# Binding a hydrophobic patch on a C40 family peptidase

This site poses a problem of mixed chemistry: a binder must cover nonpolar side chains on a helix and nearby strands while accommodating polar groups in the surrounding loops. The target is a C40 family peptidase from Levilactobacillus, possibly a single domain of it, and the binder is an 89-residue helical minibinder. All structures and binding effects here are computed predictions, with no experimental measurements behind them.

Target sequence: MGGITPAGVDCSGLVYALHRALGYAIPRDAQDQFANGYPIAPEELVAGDLVFFAQDHGTGTIHHVGLYAGNGQMIHAPKPGKKVQLAPLTTTELAPEYAGARRFWQ

Starting binder: QAIDEFEAKQLLRLAFRLARGLEDLEGDKGLEEERELLLDVFRIFLEILFEFFGDDAEFYIDEMKRRLSSPSMKEAIDEMFEEVREERQ

Predicted structure:
């Protein structure tokens, strides 16, 4: 699922690279990021938190992660070869699969 | 509606730290693609911050640059900020 390679970047690689640049060590793949981050309740979500999406309407295997940027939006790499972009959490195909949020910084 | 002031301040902190991280990555041949990715993220941060602060964003850009050492990184930030500003004109 993940890699930072000449062929492209995946979702977990983006947030991994970002955290490393900010001085934080986090796991490389999305499932470990979800498992090891500090859980964030919906009302406590702030810019910089990671937001996750999973199969089975958010209860199954984690398959996507983005960086929350405020106002219901995330920054993410939607697929290998696609540009990093800002996208709403609630109006994308991912919305029904929301699994929760995690924080590694602080 | 755009982000609120609390979220804007959070994003500003991230932007300051990311600018430092981008400077640290400058010239690292093994991480050029990673750096380009993070520059894309940084630009999105600036777009959101400019949406909230408007022309006052320039004050924070100047403060950010004061904390950096690299002339090329400072120039890159100036260029990116001017592109963001022009897009809103």
């Amino acid at each position: 699922m993940g890699g930072i390679t000449p062929a492209g970047v995946d979702c977990s690689g983006l947030v991994y690279a970002l955290h490393r640049a900010l001085g934080y060590a986090i796991p490389r793949d999305a499932q470990d990021q979800f498992a090891n981050g500090y859980p964030i309740a919906p009302e406590e979500l702030v810019a910089g938190d990671l937001v996750f999406f999973a199969q089975d309407h958010g209860t199954g295997t984690i398959h996507h992660v983005g960086l929350y940027a405020g106002n219901g939006q995330m920054i993410h790499a939607p697929k290998p070869g696609k540009k990093v972009q800002l996208a709403p959490l609630t109006t994308t195909e991912l919305a029904p699969e929301y699994a929760g949020a995690r924080r590694f910084w602080q | 509606q755009a982000i609120d002031e609390f979220e804007a301040k959070q994003l500003l902190r991230l932007a300051f730290r990311l600018a430092r991280g981008l400077e640290d990555l400058e010239g690292d041949k093994g991480l050029e693609e990673e750096r380009e990715l993070l520059l894309d993220v940084f630009r999105i941060f600036l777009e959101i911050l400019f949406e909230f602060f408007g022309d006052d964003a320039e004050f924070y850009i100047d403060e950010m640059k004061r904390r950096l050492s690299s002339p090329s990184m400072k120039e890159a930030i100036d260029e990116m900020f001017e592109e963001v500003r022009e897009e809103r004109q």

Each mutant is made from, and compared with, the best design so far, called the reference. Changes always belong to the binder.

## The helical face and its edges

Problem: How does the starting design respond to L11->F/V41->A, in helices 1 and 2?

Solution: The mutant underperforms badly in silico. Binder L11 rests against target A47 and binder V41 against target I75, whereas both replacements only graze the target. Awkward bulk at one position or a gap at the other could be responsible.

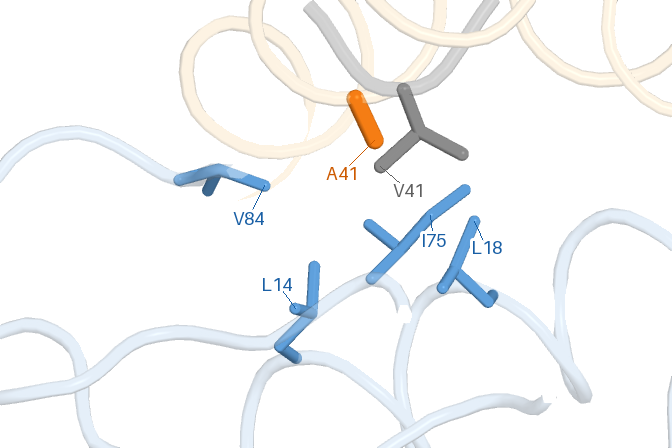
V41->A beside target L14, L18, I75 and V84, with the old side chain gray, the new one orange and the target blue. Only one of the repeated predictions is pictured each time, with dashes for its possible hydrogen bonds; the text goes by what most predictions agree on, which may be fewer bonds.

Problem: What follows from I3->L/E33->D, in the opening loop and helix 2?

Solution: The pair is predicted to be tolerated, and the reference stays. Leucine keeps isoleucine's contacts with target G70 and N71, while the shortened acid shifts from target P6 to T5.

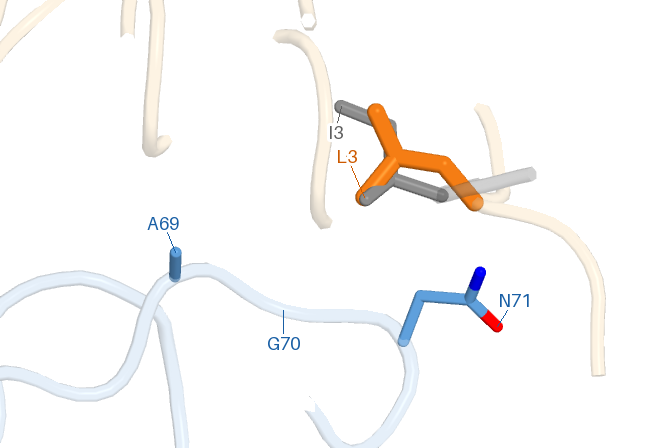
I3->L near target A69, G70 and N71.

Problem: What does E7->R/L38->I do to the two helices?

Solution: This mutant is predicted to bind more weakly. Arginine trades glutamate's hydrogen bond to the target N71 backbone for bonds to target Q73 and the A69 backbone, and binder I3 loses target G70. Position 38 still meets target A17 and L18. New hydrogen bonds evidently guarantee no gain.

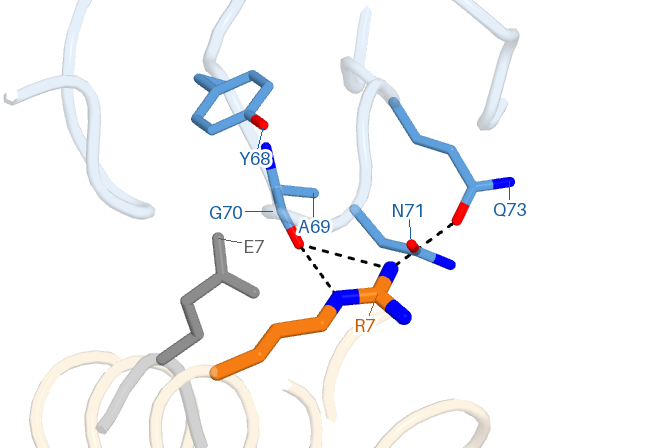
E7->R with target A69, G70, N71 and Q73.

Problem: How does L14->I/L18->A fare in helix 1?

Solution: It is less likely to bind, by the model. Binder L14 lies against target A47, and binder L18 against the target's own L18, but their replacements scarcely reach the surface. Binder E7 and Q10 gain hydrogen bonds to the target A47 backbone, apparently too little to offset the lost nonpolar packing.

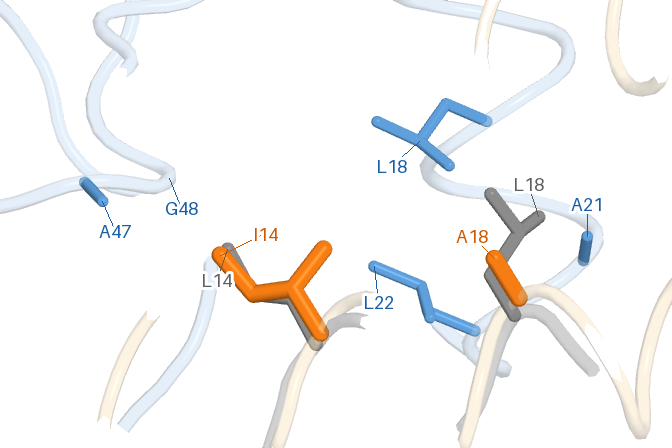
L14->I/L18->A facing target L18, L22, A47 and G48.

## The opening loop and helix 1

Problem: Does A2->H matter in the opening loop?

Solution: Predicted binding is essentially unchanged. Alanine and histidine alike merely brush target N71, suggesting that this side chain contributes little.

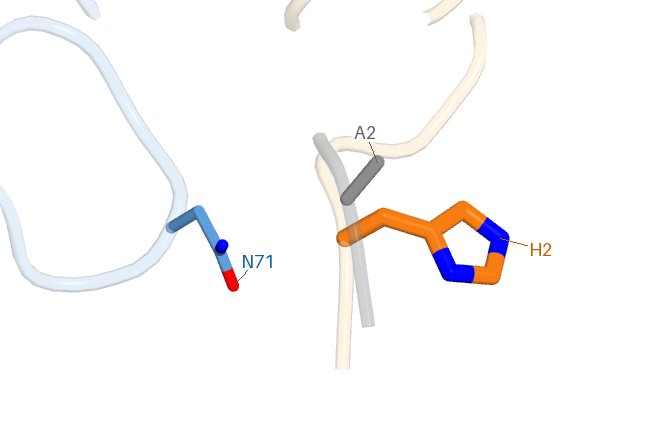
A2->H next to target N71.

Problem: What happens when Q1->E/A2->R adds charges to that loop?

Solution: The mutant performs about as well in silico. The backbone hydrogen bond from binder Q1 to target N71 disappears, so it seems dispensable, and position 2 stays peripheral.

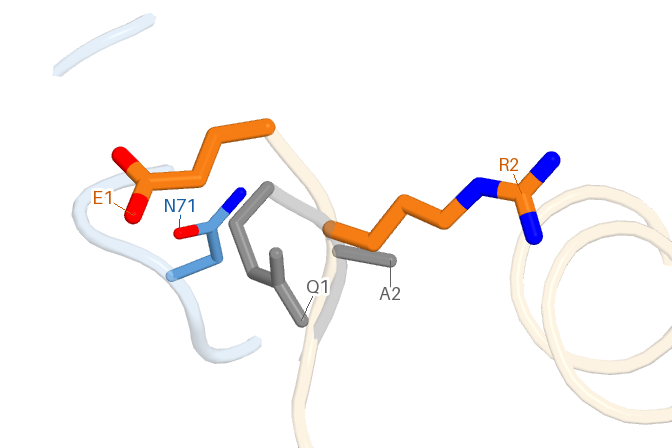
Q1->E/A2->R beside target N71.

Problem: What is the effect of F6->H/L38->F, in helices 1 and 2?

Solution: It is predicted to be severely damaging. In the reference, binder F6 covers target V46, and binder L38 sits against target A17 and L18. The mutant cannot be placed reliably, so its contacts are unknown. A more polar ring at 6 or crowding at 38 is a possible cause.

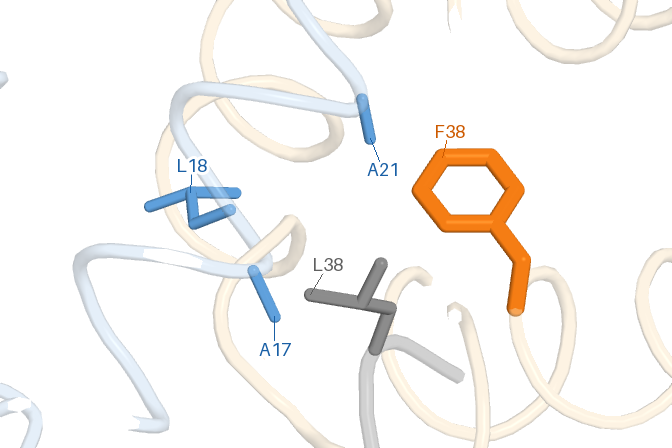
L38->F overlaid on the reference pose, near target A17, L18 and A21.

Problem: How does I3->L/E7->T compare with the reference?

Solution: The two are about equally likely to bind, by the model. Both positions loosen their hold around target G70 and N71, and glutamate's hydrogen bond goes. New bonds, from the binder A2 backbone to target N71 and from binder Q10 to the target A47 backbone, may compensate.

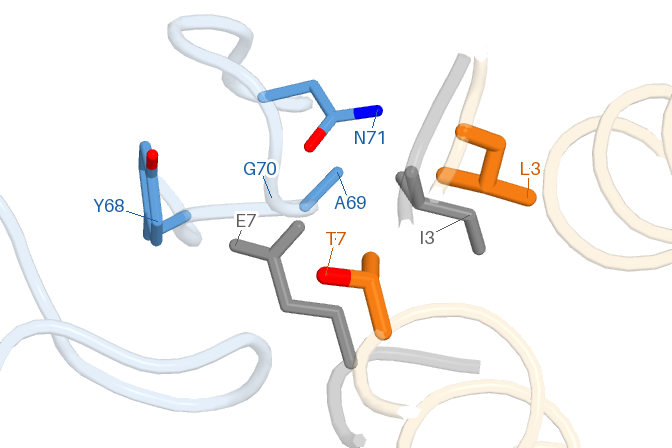
I3->L/E7->T alongside target Y68, A69, G70 and N71.

Problem: What about I3->L/G21->V, with its second change further along helix 1?

Solution: This pair underperforms in silico. Leucine keeps target G70 but loses N71, while valine presses on target A21, which glycine hardly reaches. The contacts offer no clear explanation. Since I3->L appears in tolerated mutants, valine is the likelier cause, though it is never tested alone.

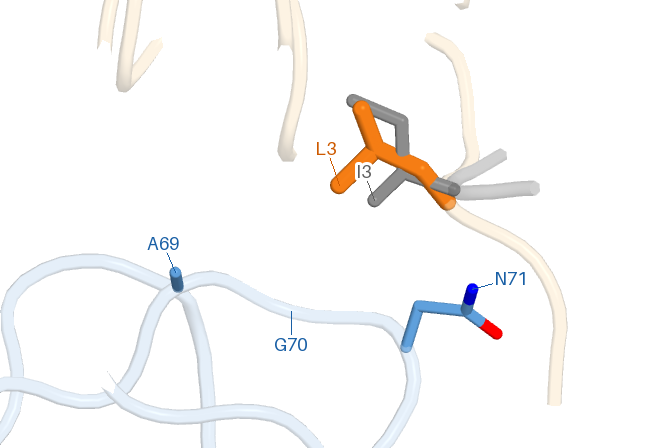
I3->L beside target A69, G70 and N71.

Problem: What does L11->Y/E33->A do, across helices 1 and 2?

Solution: Binding is predicted to be much weaker. Tyrosine exchanges leucine's packing against target A47 for contact with target A69 and a hydrogen bond to its backbone. Position 33 releases target P6, and binder I3 loses target G70. The ring may be too bulky here.

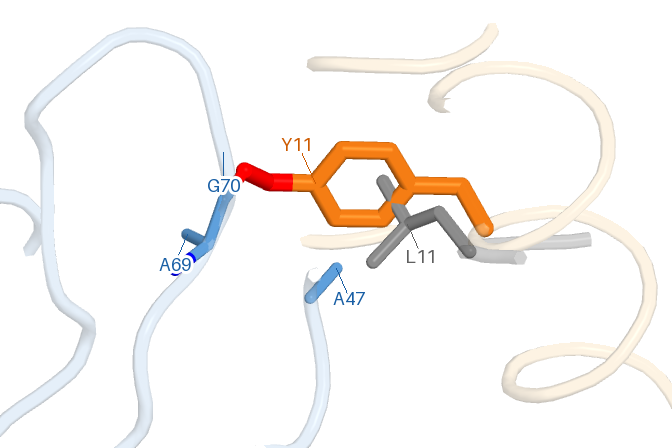
L11->Y among target A47, A69 and G70.

Problem: How does helix 1 take E7->R/L11->S?

Solution: By the model, the mutant is far less likely to bind. Arginine finds no lasting partner to replace glutamate's target G70 and N71, and serine only skims leucine's partner, target A47. A small polar group probably covers this spot poorly, although the two effects cannot be separated.

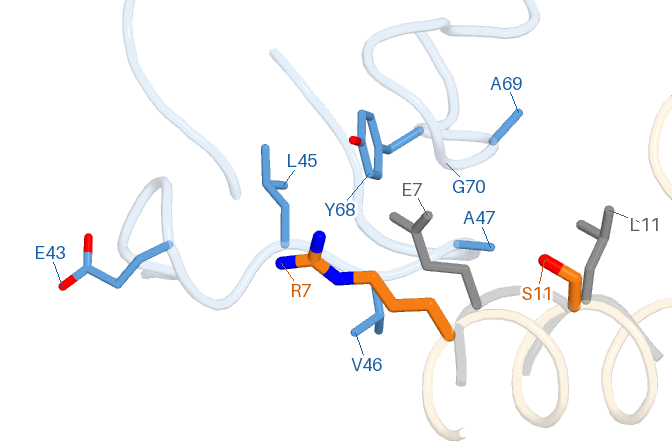
E7->R/L11->S near target V46, A47, A69 and G70.

Problem: What comes of E7->D alone?

Solution: The mutant is predicted to bind more tightly and becomes the reference. The hydrogen bond moves from the backbone of target N71 to that of A47, and aspartate nestles against target A47 as well as G70. Binder R17 also gains target L22. With charge unchanged, the shorter side chain probably fits better between these target loops.

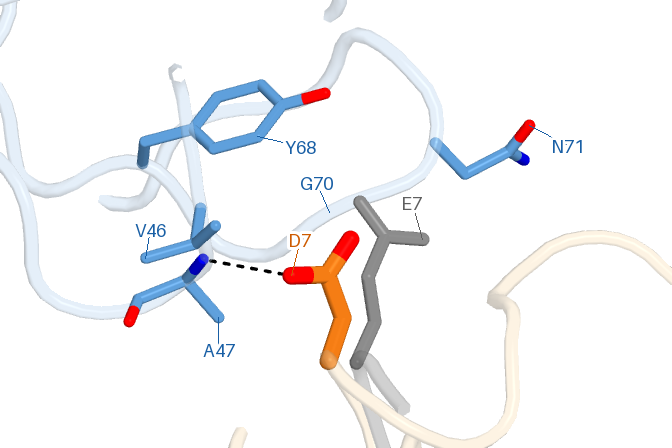
E7->D with target A47, G70 and N71.

## Helix 2 and the middle of helix 1

Problem: With D7 carried forward, what does E33->D/D40->S do in helix 2?

Solution: It is predicted to be tolerated but is not kept. Position 33 settles onto target T5 and P6, previously only grazed, while position 40 largely withdraws from target V84. The effects may cancel, or both may be small.

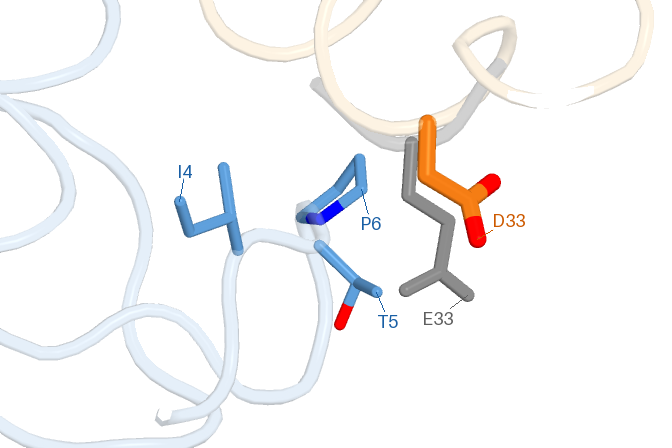
E33->D beside target I4, T5 and P6.

Problem: How does L14->M/L37->A fare, with one change on each helix?

Solution: It outperforms the reference in silico, and both changes are kept. Binder L14 by now only skims the target, whereas flexible methionine fits against target L22, A47 and G48. Alanine at 37 retains target V9 but gives up target L14 and V84, and binder E34 loses its salt bridge to target R20. Methionine's reach is a plausible explanation, but neither change is isolated.

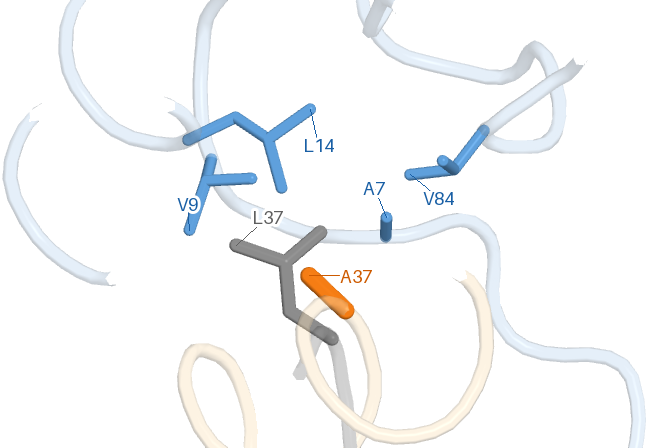
L37->A facing target V9, L14 and V84.

Problem: What results from D40->G/A76->R, in helices 2 and 4?

Solution: Predicted binding holds level, leaving the reference in place. Glycine gives up most of aspartate's contact with target V84, which again seems expendable. Neither residue at 76 engages the target consistently.

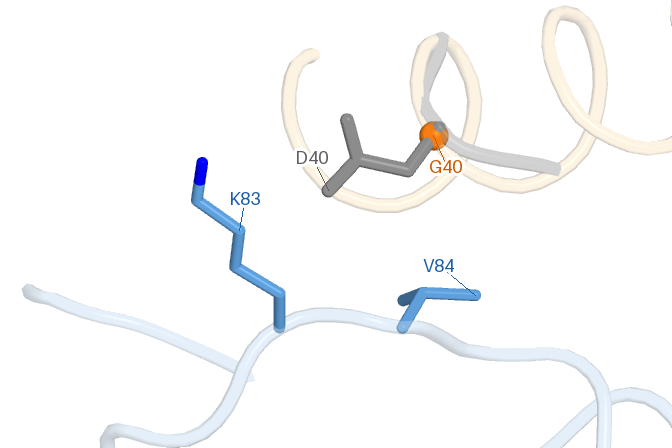
D40->G near target K83 and V84.

Problem: What does M14->F do in helix 1?

Solution: The change is predicted to be tolerated, and methionine stays. Phenylalanine keeps target L22 and G48 and swaps A47 for W105, suggesting room for either nonpolar shape.

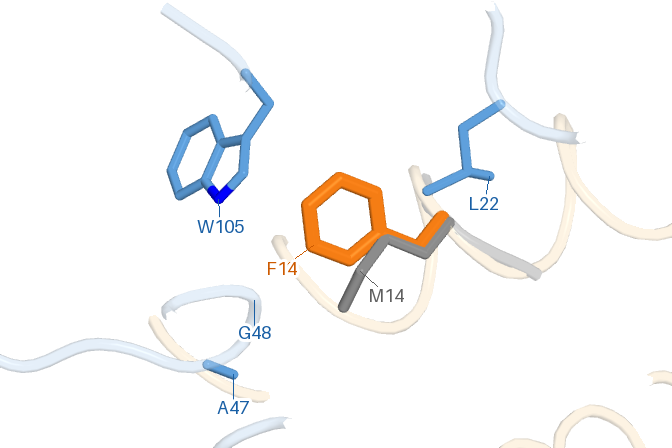
M14->F among target L22, A47, G48 and W105.

Problem: How does helix 2 respond to E34->V/I44->Y?

Solution: The mutant roughly matches the reference in silico and is not adopted. Position 34 moves from target A17 to I4. Tyrosine covers target I75, V84, Q85 and L86 as isoleucine does, so this surface appears open enough for a ring.

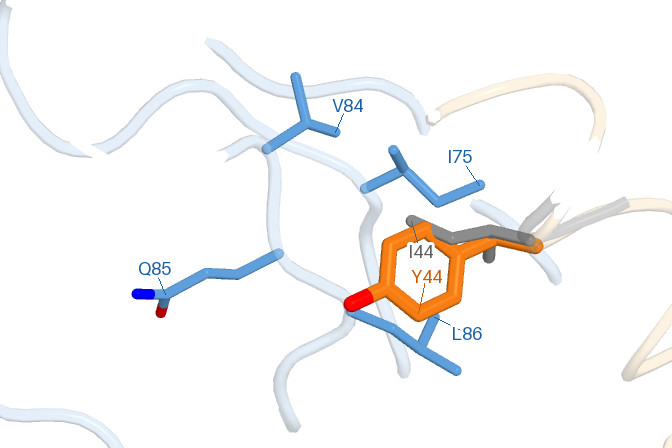
I44->Y against target I75, V84, Q85 and L86.

## The whole interface

The best design carries E7->D/L14->M/L37->A. It far outperforms the start in silico, and its interface is predicted with confidence.

Final binder: QAIDEFDAKQLLRMAFRLARGLEDLEGDKGLEEEREALLDVFRIFLEILFEFFGDDAEFYIDEMKRRLSSPSMKEAIDEMFEEVREERQ

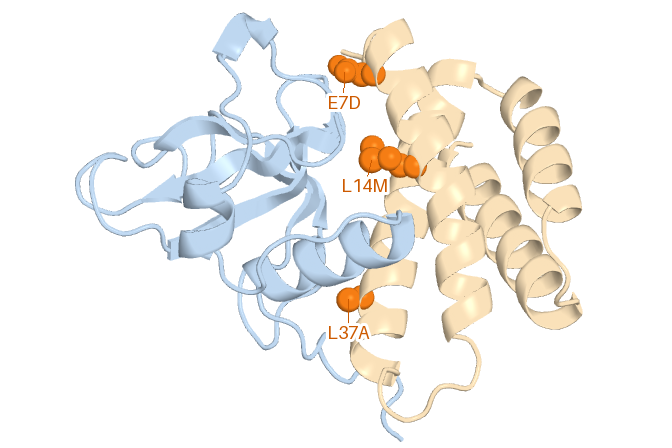
The final complex, with the target pale blue, the binder pale orange and the side chains from E7->D/L14->M/L37->A as orange spheres.

The predictions favor a largely nonpolar face across two helices. On helix 2, binder L38, V41, I44, F45 and I48 cover the patch around target L18, I75 and L86, with tyrosine also accepted at 44. On helix 1, they favor aspartate at 7, bonded to the target A47 backbone, leucine at 11, and methionine or phenylalanine at 14 against target L22, flanked by binder F6 and L18. Alanine suffices at 37 alongside M14, and binder positions 1, 2, 34 and 40 appear permissive.

The predictions argue against rings or serine at binder position 11, arginine at 7, alanine at 18 or 41, histidine at 6, isoleucine at 14, valine at 21, and isoleucine or phenylalanine at 38. These warnings all come from paired changes, so the blame on any single residue remains an inference.